User: What surface does this antibody Fv cover on its target, an AlpA family phage regulatory protein from Gammaproteobacteria?

Target: MNSPFISLKETTAFTGLPRSTLIKHSKTGQFPPLIRLLGNRIAFVRADVQAWIDKRVNSTQEAA

Starting design: VH: EVQLVESGAEVKKPGASVKVSCKASGYLFILYDIHWVRQAPGQRLEWMGWIDTVDGETKYSQKFQDRVTITRDTSASTAYMELSSLRSEDTAIYYCARLKNFVLKDIFGRPREPEDYWGQGTLVTVSS VL: QSALTQPASVSGSPGQSITISCTGTSSDVRRYNYVSWFQQHPGKAPKLMLYDVSKRASGVSSRFSGSKSGNTASLTISGLQAEDEADYYCSSRGRGNTWVFGGGTKLTVL

Backbone model:
Amino acid sequence: MNSPFISLKETTAFTGLPRSTLIKHSKTGQFPPLIRLLGNRIAFVRADVQAWIDKRVNSTQEAA
Amino acid sequence: EVQLVESGAEVKKPGASVKVSCKASGYLFILYDIHWVRQAPGQRLEWMGWIDTVDGETKYSQKFQDRVTITRDTSASTAYMELSSLRSEDTAIYYCARLKNFVLKDIFGRPREPEDYWGQGTLVTVSS
Amino acid sequence: QSALTQPASVSGSPGQSITISCTGTSSDVRRYNYVSWFQQHPGKAPKLMLYDVSKRASGVSSRFSGSKSGNTASLTISGLQAEDEADYYCSSRGRGNTWVFGGGTKLTVL
Repeated sequence: MNSPFISLKETTAFTGLPRSTLIKHSKTGQFPPLIRLLGNRIAFVRADVQAWIDKRVNSTQEAA
Repeated sequence: EVQLVESGAEVKKPGASVKVSCKASGYLFILYDIHWVRQAPGQRLEWMGWIDTVDGETKYSQKFQDRVTITRDTSASTAYMELSSLRSEDTAIYYCARLKNFVLKDIFGRPREPEDYWGQGTLVTVSS
Repeated sequence: QSALTQPASVSGSPGQSITISCTGTSSDVRRYNYVSWFQQHPGKAPKLMLYDVSKRASGVSSRFSGSKSGNTASLTISGLQAEDEADYYCSSRGRGNTWVFGGGTKLTVL
């Protein structure tokens, strides 16, 4: 089973956004919230990131 | 345990500059902004500015924008506030603070309760 | 940029309720949805008591409550106790994540 959490590195590859951009948009509510894992590790919820991507892709396709 | 530890008290002459450091520990530095707030003796708190620790973006109070520079060093988990062209009215305690402006969730998706953390304050005395 | 006006002082007796007002000047009253309240005892750094108008910070007694109407936020302390004697500051977020503090209110418990 895939982890329900997606690392920042994997998220940058998935979205095309740099790590600092992901963090900043999360801090401002423009990207899914960060999750604190054990220790100081951070990640996103995979389903949240996928939903964010789907919303943007669907909006682009509909506009075109 | 979250801590913000500021550099020691300073005595400066008018016209000089001061740079106060704020070392953060106990949390991931890039996740939270750092604010600088001062308080002259018997006076109100004055917000000076903030820095987004992830990318270094700053905003300054209009009162201080010509004289204040806020920076950070992510590898040292440290923010800095430099105030130039000091005057006697700049005598104050200078605080750094991690203030609520971001929600971080736990692994169960529950938002953490917001908490503010303040440095111990750095007394800067400007006298001739 | 926006000024926040607080009364200079307020007093009350133990067990009473008191209210401290914080009035802004911006016509965009949504800005005041983000008012915070800080308590400061002499020689100490400020301590967050309330945020987002009415939400209590961790470990803050339910005796502290907050409300807002238009451009005025209010801090109410019920069951006043001697240790509540302190300076109280409101703050709001300005444009671009800037901050404005009120002038502070000295609470005296008689």

Advisor: It covers a helix bearing Lys24 and Lys27, and a largely hydrophobic strand region around Arg36. Binder residues carry H: or L: for the heavy or light chain, numbered sequentially along each; target residues have no prefix. All structures and binding outcomes here are computed predictions, not measurements.

User: H:Asn101 grazes Lys27, while H:Phe102 rests against Ser26, Lys27 and Leu34. Is H:Asn101→Ile with H:Phe102→Leu favourable?

Advisor: No, it is predicted to be unfavourable. The mutant cannot be placed reliably. Leucine may cover too little of the ring's patch, though either replacement could be responsible.

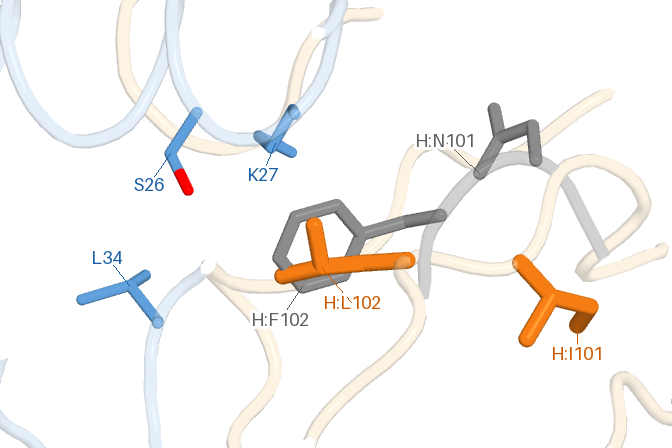
H:Phe102→Leu and H:Asn101→Ile, with old side chains gray, new ones orange, and target Ser26, Lys27 and Leu34 blue. Dashes in these pictures mark polar contacts in a single prediction; only those that persist from model to model count as bonds in the text.

User: H:Leu104 touches Leu34 and Arg36, and H:Arg112 lies near Arg36. How does H:Leu104→Ile with H:Arg112→Tyr fare?

Advisor: It fares better in the prediction and becomes the best design so far. H:Ile104 adds Ile35, while H:Tyr112 lies against Arg36 and hydrogen-bonds to it. Relieving repulsion between the arginines plausibly helps, although the replacements are not separated.

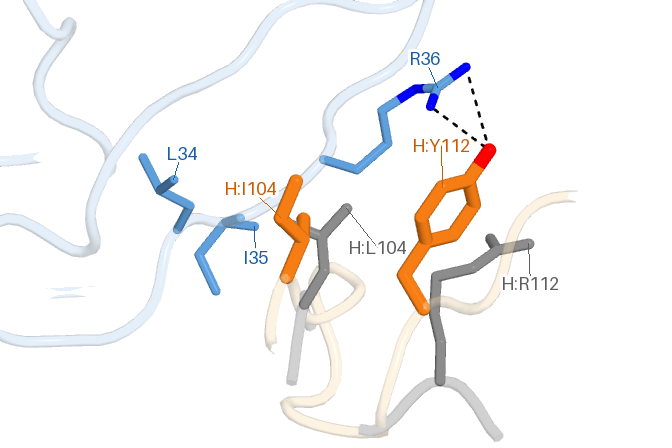
H:Leu104→Ile and H:Arg112→Tyr beside Leu34, Ile35 and Arg36.

User: H:Asp55 forms a salt bridge with Lys24; H:Asp106 brushes Ile35 and Arg36. Should H:Asp55→Gly with H:Asp106→Tyr bind worse than the best design so far?

Advisor: Yes, predicted binding is far worse. No dependable pose emerges, but removing two acids facing a basic surface is a likely cause.

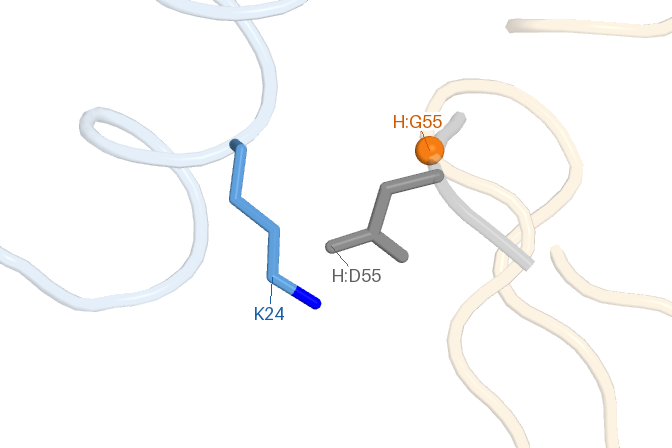
H:Asp55→Gly near Lys24, laid onto the earlier design's pose.

User: H:Val54 contacts Ser20, Ile23 and Lys24. True or false: H:Val54→Asp would outperform the best design so far.

Advisor: False, it is expected to underperform. The aspartate pairs with Arg19 and keeps Ser20, but leaves Ile23 and Lys24. H:Ile30 also loses Ile23, so here the lost packing may outweigh the new salt bridge.

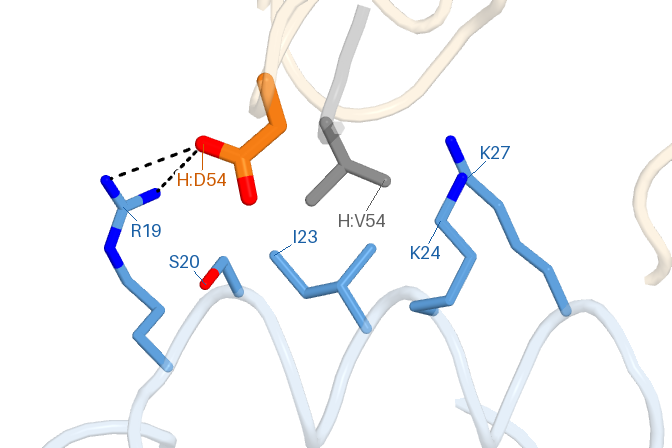
H:Val54→Asp among Arg19, Ser20, Ile23 and Lys24.

User: Is H:Asp55→Tyr alone favourable, replacing that acidic partner of Lys24?

Advisor: No, it is modelled as strongly unfavourable. Its binding position is uncertain; presumably tyrosine sacrifices the charge pair and is awkward to accommodate.

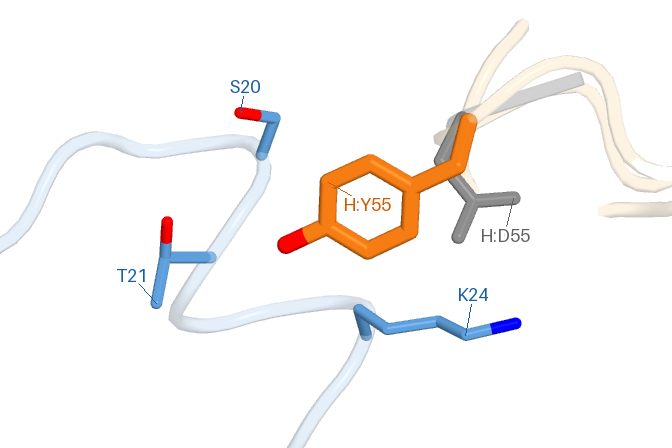
H:Asp55→Tyr beside Ser20, Thr21 and Lys24.

User: H:Ile107 touches Phe5 and Leu37, H:Arg110 has no lasting contact, and H:Tyr112 bonds to Arg36. How do H:Ile107→Leu, H:Arg110→Gly and H:Tyr112→Arg fare together?

Advisor: They are predicted to fare worse. H:Leu107 keeps both partners and adds a backbone hydrogen bond to Arg36, but H:Arg112 again sets positive charge beside Arg36, the likeliest liability of the three.

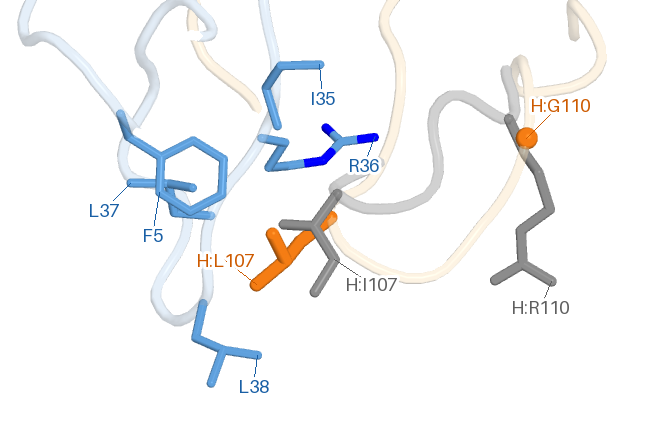
H:Ile107→Leu and H:Arg110→Gly with Phe5, Arg36 and Leu37.

User: H:Leu31 nestles against Ile23 and Ile42, while H:Asp106 skims Ile35 and Arg36. Should H:Leu31→Trp with H:Asp106→Val bind worse?

Advisor: Yes, far worse, by prediction. There is no trustworthy pose to inspect. Tryptophan may overfill the site, though losing the acid could also matter.

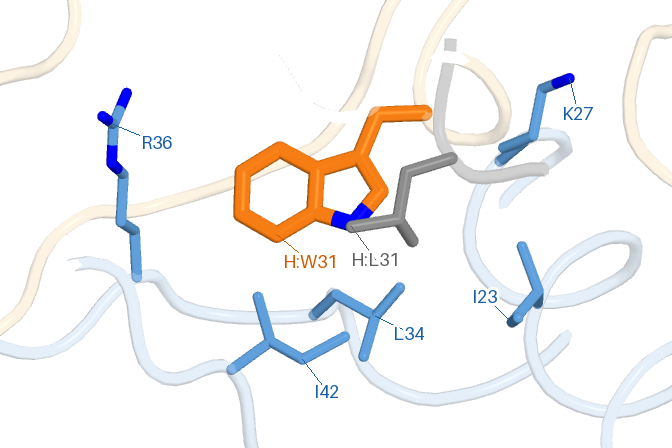
H:Leu31→Trp among Ile23, Lys27, Leu34 and Ile42.

User: H:Val54 meets the helix, H:Ile107 meets Phe5 and Leu37, and H:Tyr112 meets Arg36. True or false: combining H:Val54→Asn, H:Ile107→Leu and H:Tyr112→Arg would outperform the best design so far.

Advisor: False, it is expected to underperform badly. The complex has no convincing arrangement. Reduced hydrophobic contact with the helix may compound renewed arginine repulsion.

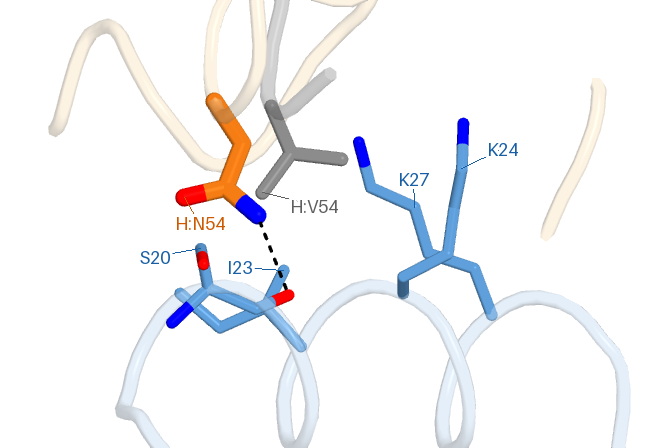
H:Val54→Asn beside Ser20, Ile23 and Lys24.

User: H:Val103 has no steady partner; H:Lys105 touches Pro33 and makes backbone hydrogen bonds with Leu34 and Arg36. Is H:Val103→Tyr with H:Lys105→Ile favourable?

Advisor: It is predicted to be neutral and is not kept. H:Tyr103 reaches Lys27, and H:Ile105 adds Ile35 with its backbone bonds intact. H:Ile104 loses Ile35, perhaps cancelling those gains.

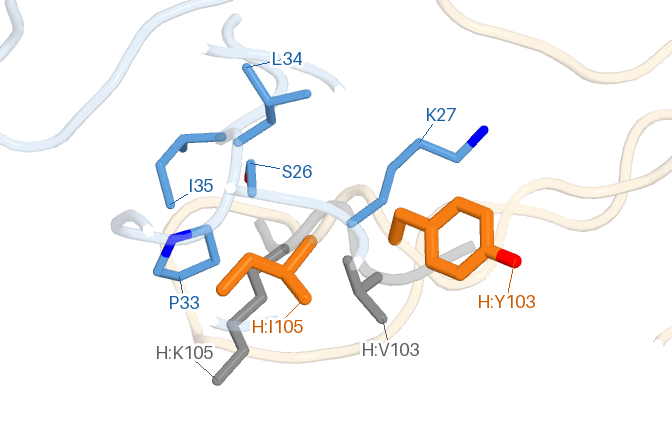
H:Lys105→Ile and H:Val103→Tyr with Lys27, Pro33 and Ile35.

User: How does H:Asp55→Leu fare, at the position salt-bridged to Lys24?

Advisor: It fares worse in the prediction. Leucine still touches Lys24 but cannot pair with its charge, and H:Asp52 and H:Glu57 lose their bridges to it too. The three acids seem to hold this lysine cooperatively.

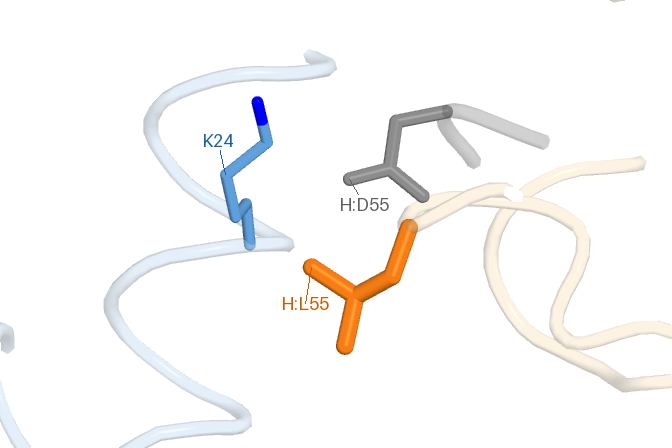
H:Asp55→Leu beside Lys24.

User: H:Leu28 only grazes Arg19 at this stage. Should H:Leu28→Tyr bind worse?

Advisor: No, computed binding is about the same, so leucine stays. Tyrosine reaches Ile42 while H:Ile104 loses Ile35 and Arg36, possibly an even trade.

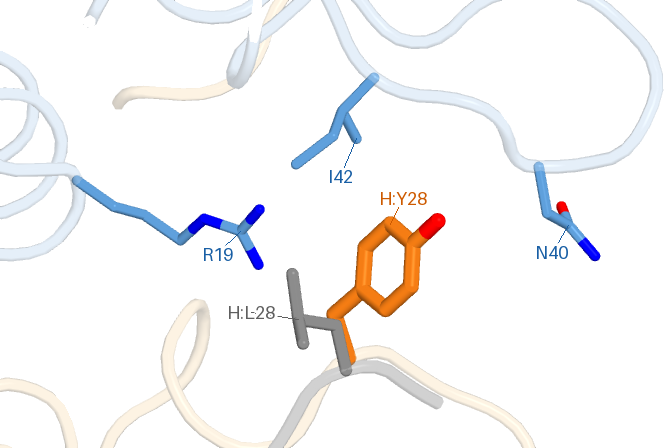
H:Leu28→Tyr with Arg19, Asn40 and Ile42.

User: H:Ile107 lies against Phe5 and Leu37, and H:Tyr112 against Arg36. True or false: H:Ile107→Leu with H:Tyr112→Thr would outperform the best design so far.

Advisor: False, a tie is predicted, and neither is kept. H:Leu107 retains both partners, H:Thr112 scarcely reaches Arg36, and H:Tyr32 gains a hydrogen bond to that arginine. This suggests that avoiding positive charge at H:112 matters more than having a ring.

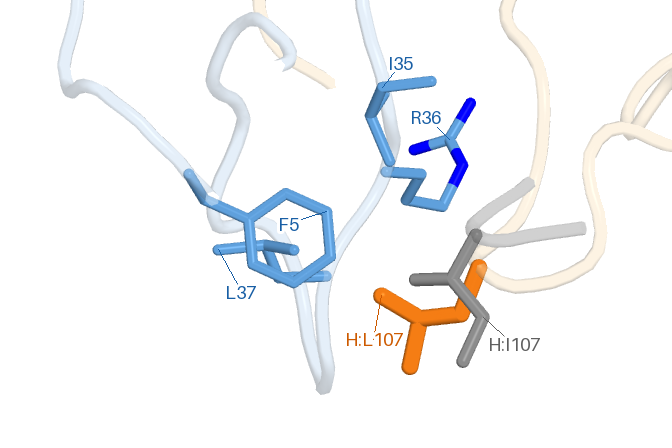
H:Ile107→Leu beside Phe5, Ile35 and Leu37.

User: H:Leu31 touches Ile23 and Ile42, H:Lys100 has no stable contact, and H:Lys105 meets Pro33 and the strand backbone. Are H:Leu31→Ile, H:Lys100→Gln and H:Lys105→Leu favourable together?

Advisor: Yes, they are predicted to be favourable, and all carry forward. H:Ile31 adds Leu34 and a hydrogen bond from its backbone to Lys27. H:Leu105 keeps the backbone pairing and picks up Ile35, which H:Ile104 loses. H:Tyr32 bonds to Arg36, although H:Arg98 also comes near that like charge. Better hydrophobic fit and less positive charge may both contribute; no single replacement can be credited.

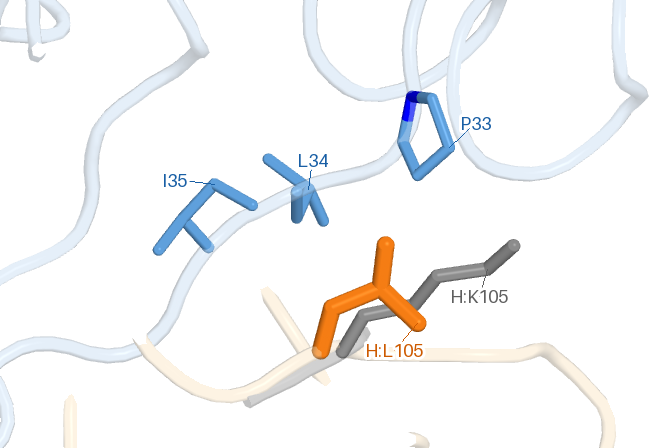
H:Lys105→Leu beside Pro33, Leu34 and Ile35.

User: With H:Tyr32 now hydrogen-bonded to Arg36, how does H:Tyr32→Leu fare?

Advisor: It is expected to fare worse. Its backbone bonds to Lys27, but the Arg36 bond disappears, probably because leucine has no polar side-chain group to offer.

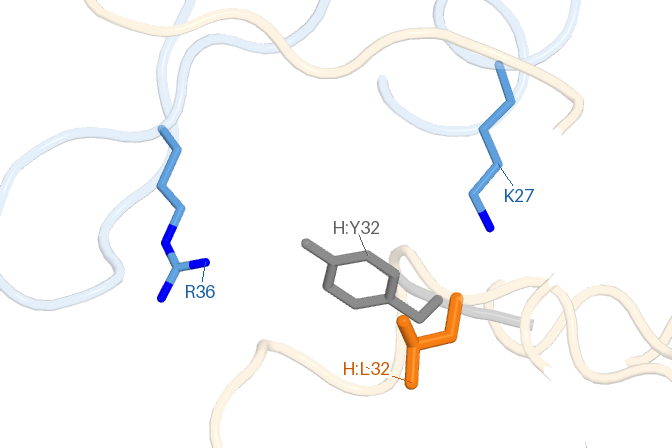
H:Tyr32→Leu with Lys27 and Arg36.

User: H:Ile104 sits against Leu34 and Arg36. Should H:Ile104→Phe bind worse?

Advisor: Yes, modelled binding is worse. The ring keeps both and adds Ile42, but H:Ile31 loses Leu34. The larger side chain may crowd its neighbour off their shared patch.

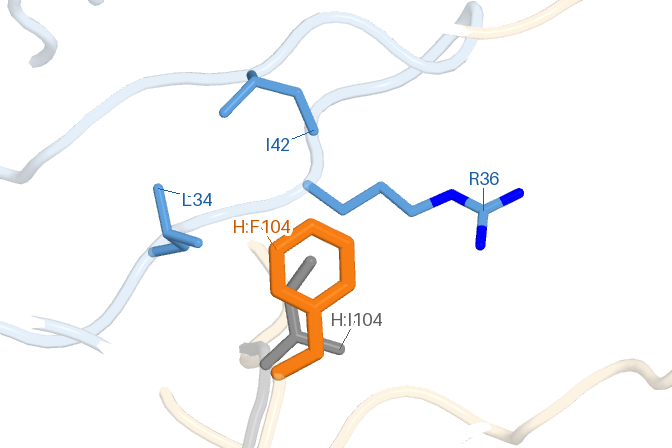
H:Ile104→Phe among Leu34, Arg36 and Ile42.

User: H:Val54 still touches Ser20, Ile23 and Lys24. True or false: H:Val54→Asp on this background would outperform the best design so far.

Advisor: True, it is now predicted to outperform it and is kept. Aspartate again pairs with Arg19 and touches Ser20. H:Asp52 loses its bridge to Lys27, but this time H:Ile30 holds on to Ile23, and H:Leu28 gains Ile42. The new salt bridge may pay off only when the surrounding packing survives.

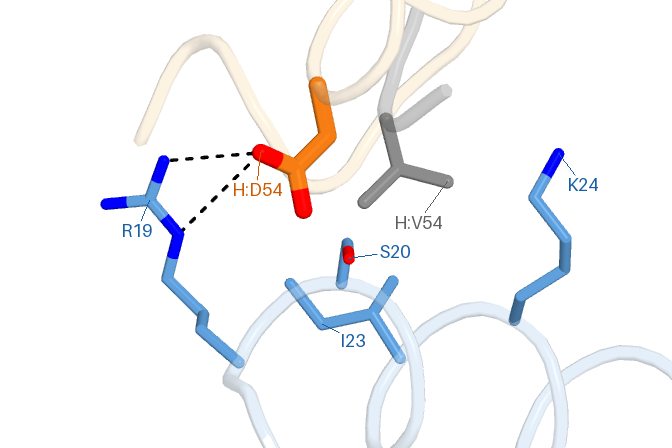
H:Val54→Asp beside Arg19, Ser20, Ile23 and Lys24.

User: H:Tyr32 now just brushes Lys27 and Arg36, while H:Tyr112 rests on Arg36 and bonds to its backbone. Is H:Tyr32→His with H:Tyr112→Phe favourable?

Advisor: No, the prediction is unfavourable. H:His32 grazes Lys27, and H:Phe112 keeps the packing without the hydrogen bond. The missing hydroxyl may matter, but the earlier threonine mutant tied without that bond, so histidine could be responsible too.

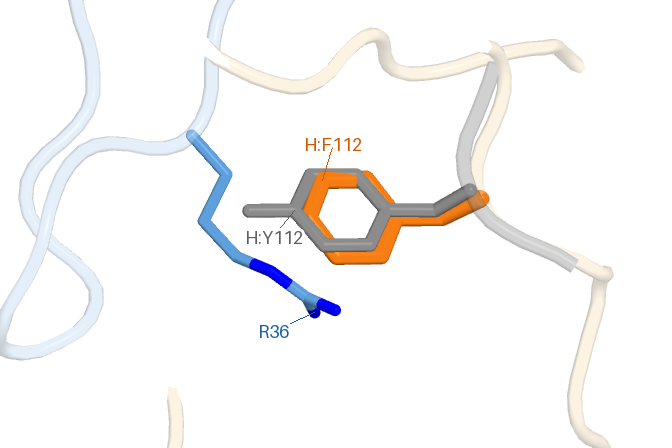
H:Tyr112→Phe beside Arg36.

User: Which design is best overall?

Advisor: The best is: VH: EVQLVESGAEVKKPGASVKVSCKASGYLFIIYDIHWVRQAPGQRLEWMGWIDTDDGETKYSQKFQDRVTITRDTSASTAYMELSSLRSEDTAIYYCARLQNFVILDIFGRPYEPEDYWGQGTLVTVSS VL: QSALTQPASVSGSPGQSITISCTGTSSDVRRYNYVSWFQQHPGKAPKLMLYDVSKRASGVSSRFSGSKSGNTASLTISGLQAEDEADYYCSSRGRGNTWVFGGGTKLTVL

It carries H:Leu31→Ile, H:Val54→Asp, H:Lys100→Gln, H:Leu104→Ile, H:Lys105→Leu and H:Arg112→Tyr. Its predicted binding is far better than the starting design's, with moderate confidence in the interface.

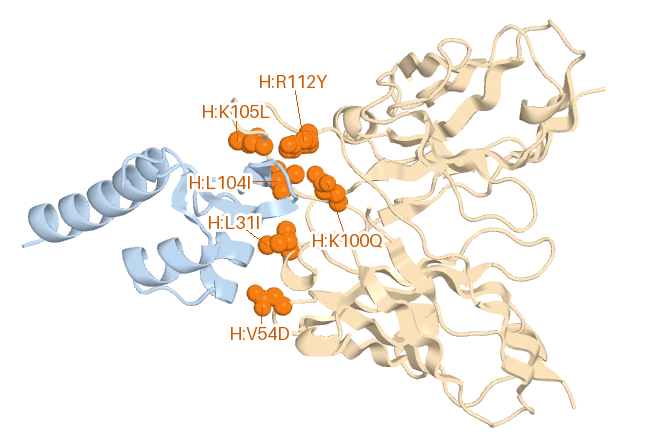
The final complex, with target pale blue, binder pale orange, and side chains that differ from the start as orange spheres.

User: What does this target want from a binder?

Advisor: The predictions favour acids along its basic helix: H:Asp33 for Lys27, and H:Asp52, H:Asp55 and H:Glu57 around Lys24. H:Asp54 suits Arg19, apparently provided that nearby packing holds.

They favour medium-sized aliphatic side chains on the hydrophobic surface, at H:30, H:31, H:104, H:105 and H:107, with H:Phe102 against Lys27 and Leu34. The backbone of H:105 pairs with the target's strand, and the tyrosines at H:32 and H:112 offer uncharged hydrogen-bonding groups near Arg36.

They argue against replacing H:Asp55 or putting phenylalanine at H:104. Less certainly, since the evidence comes from combined replacements, they also disfavour arginine at H:112 and tryptophan at H:31.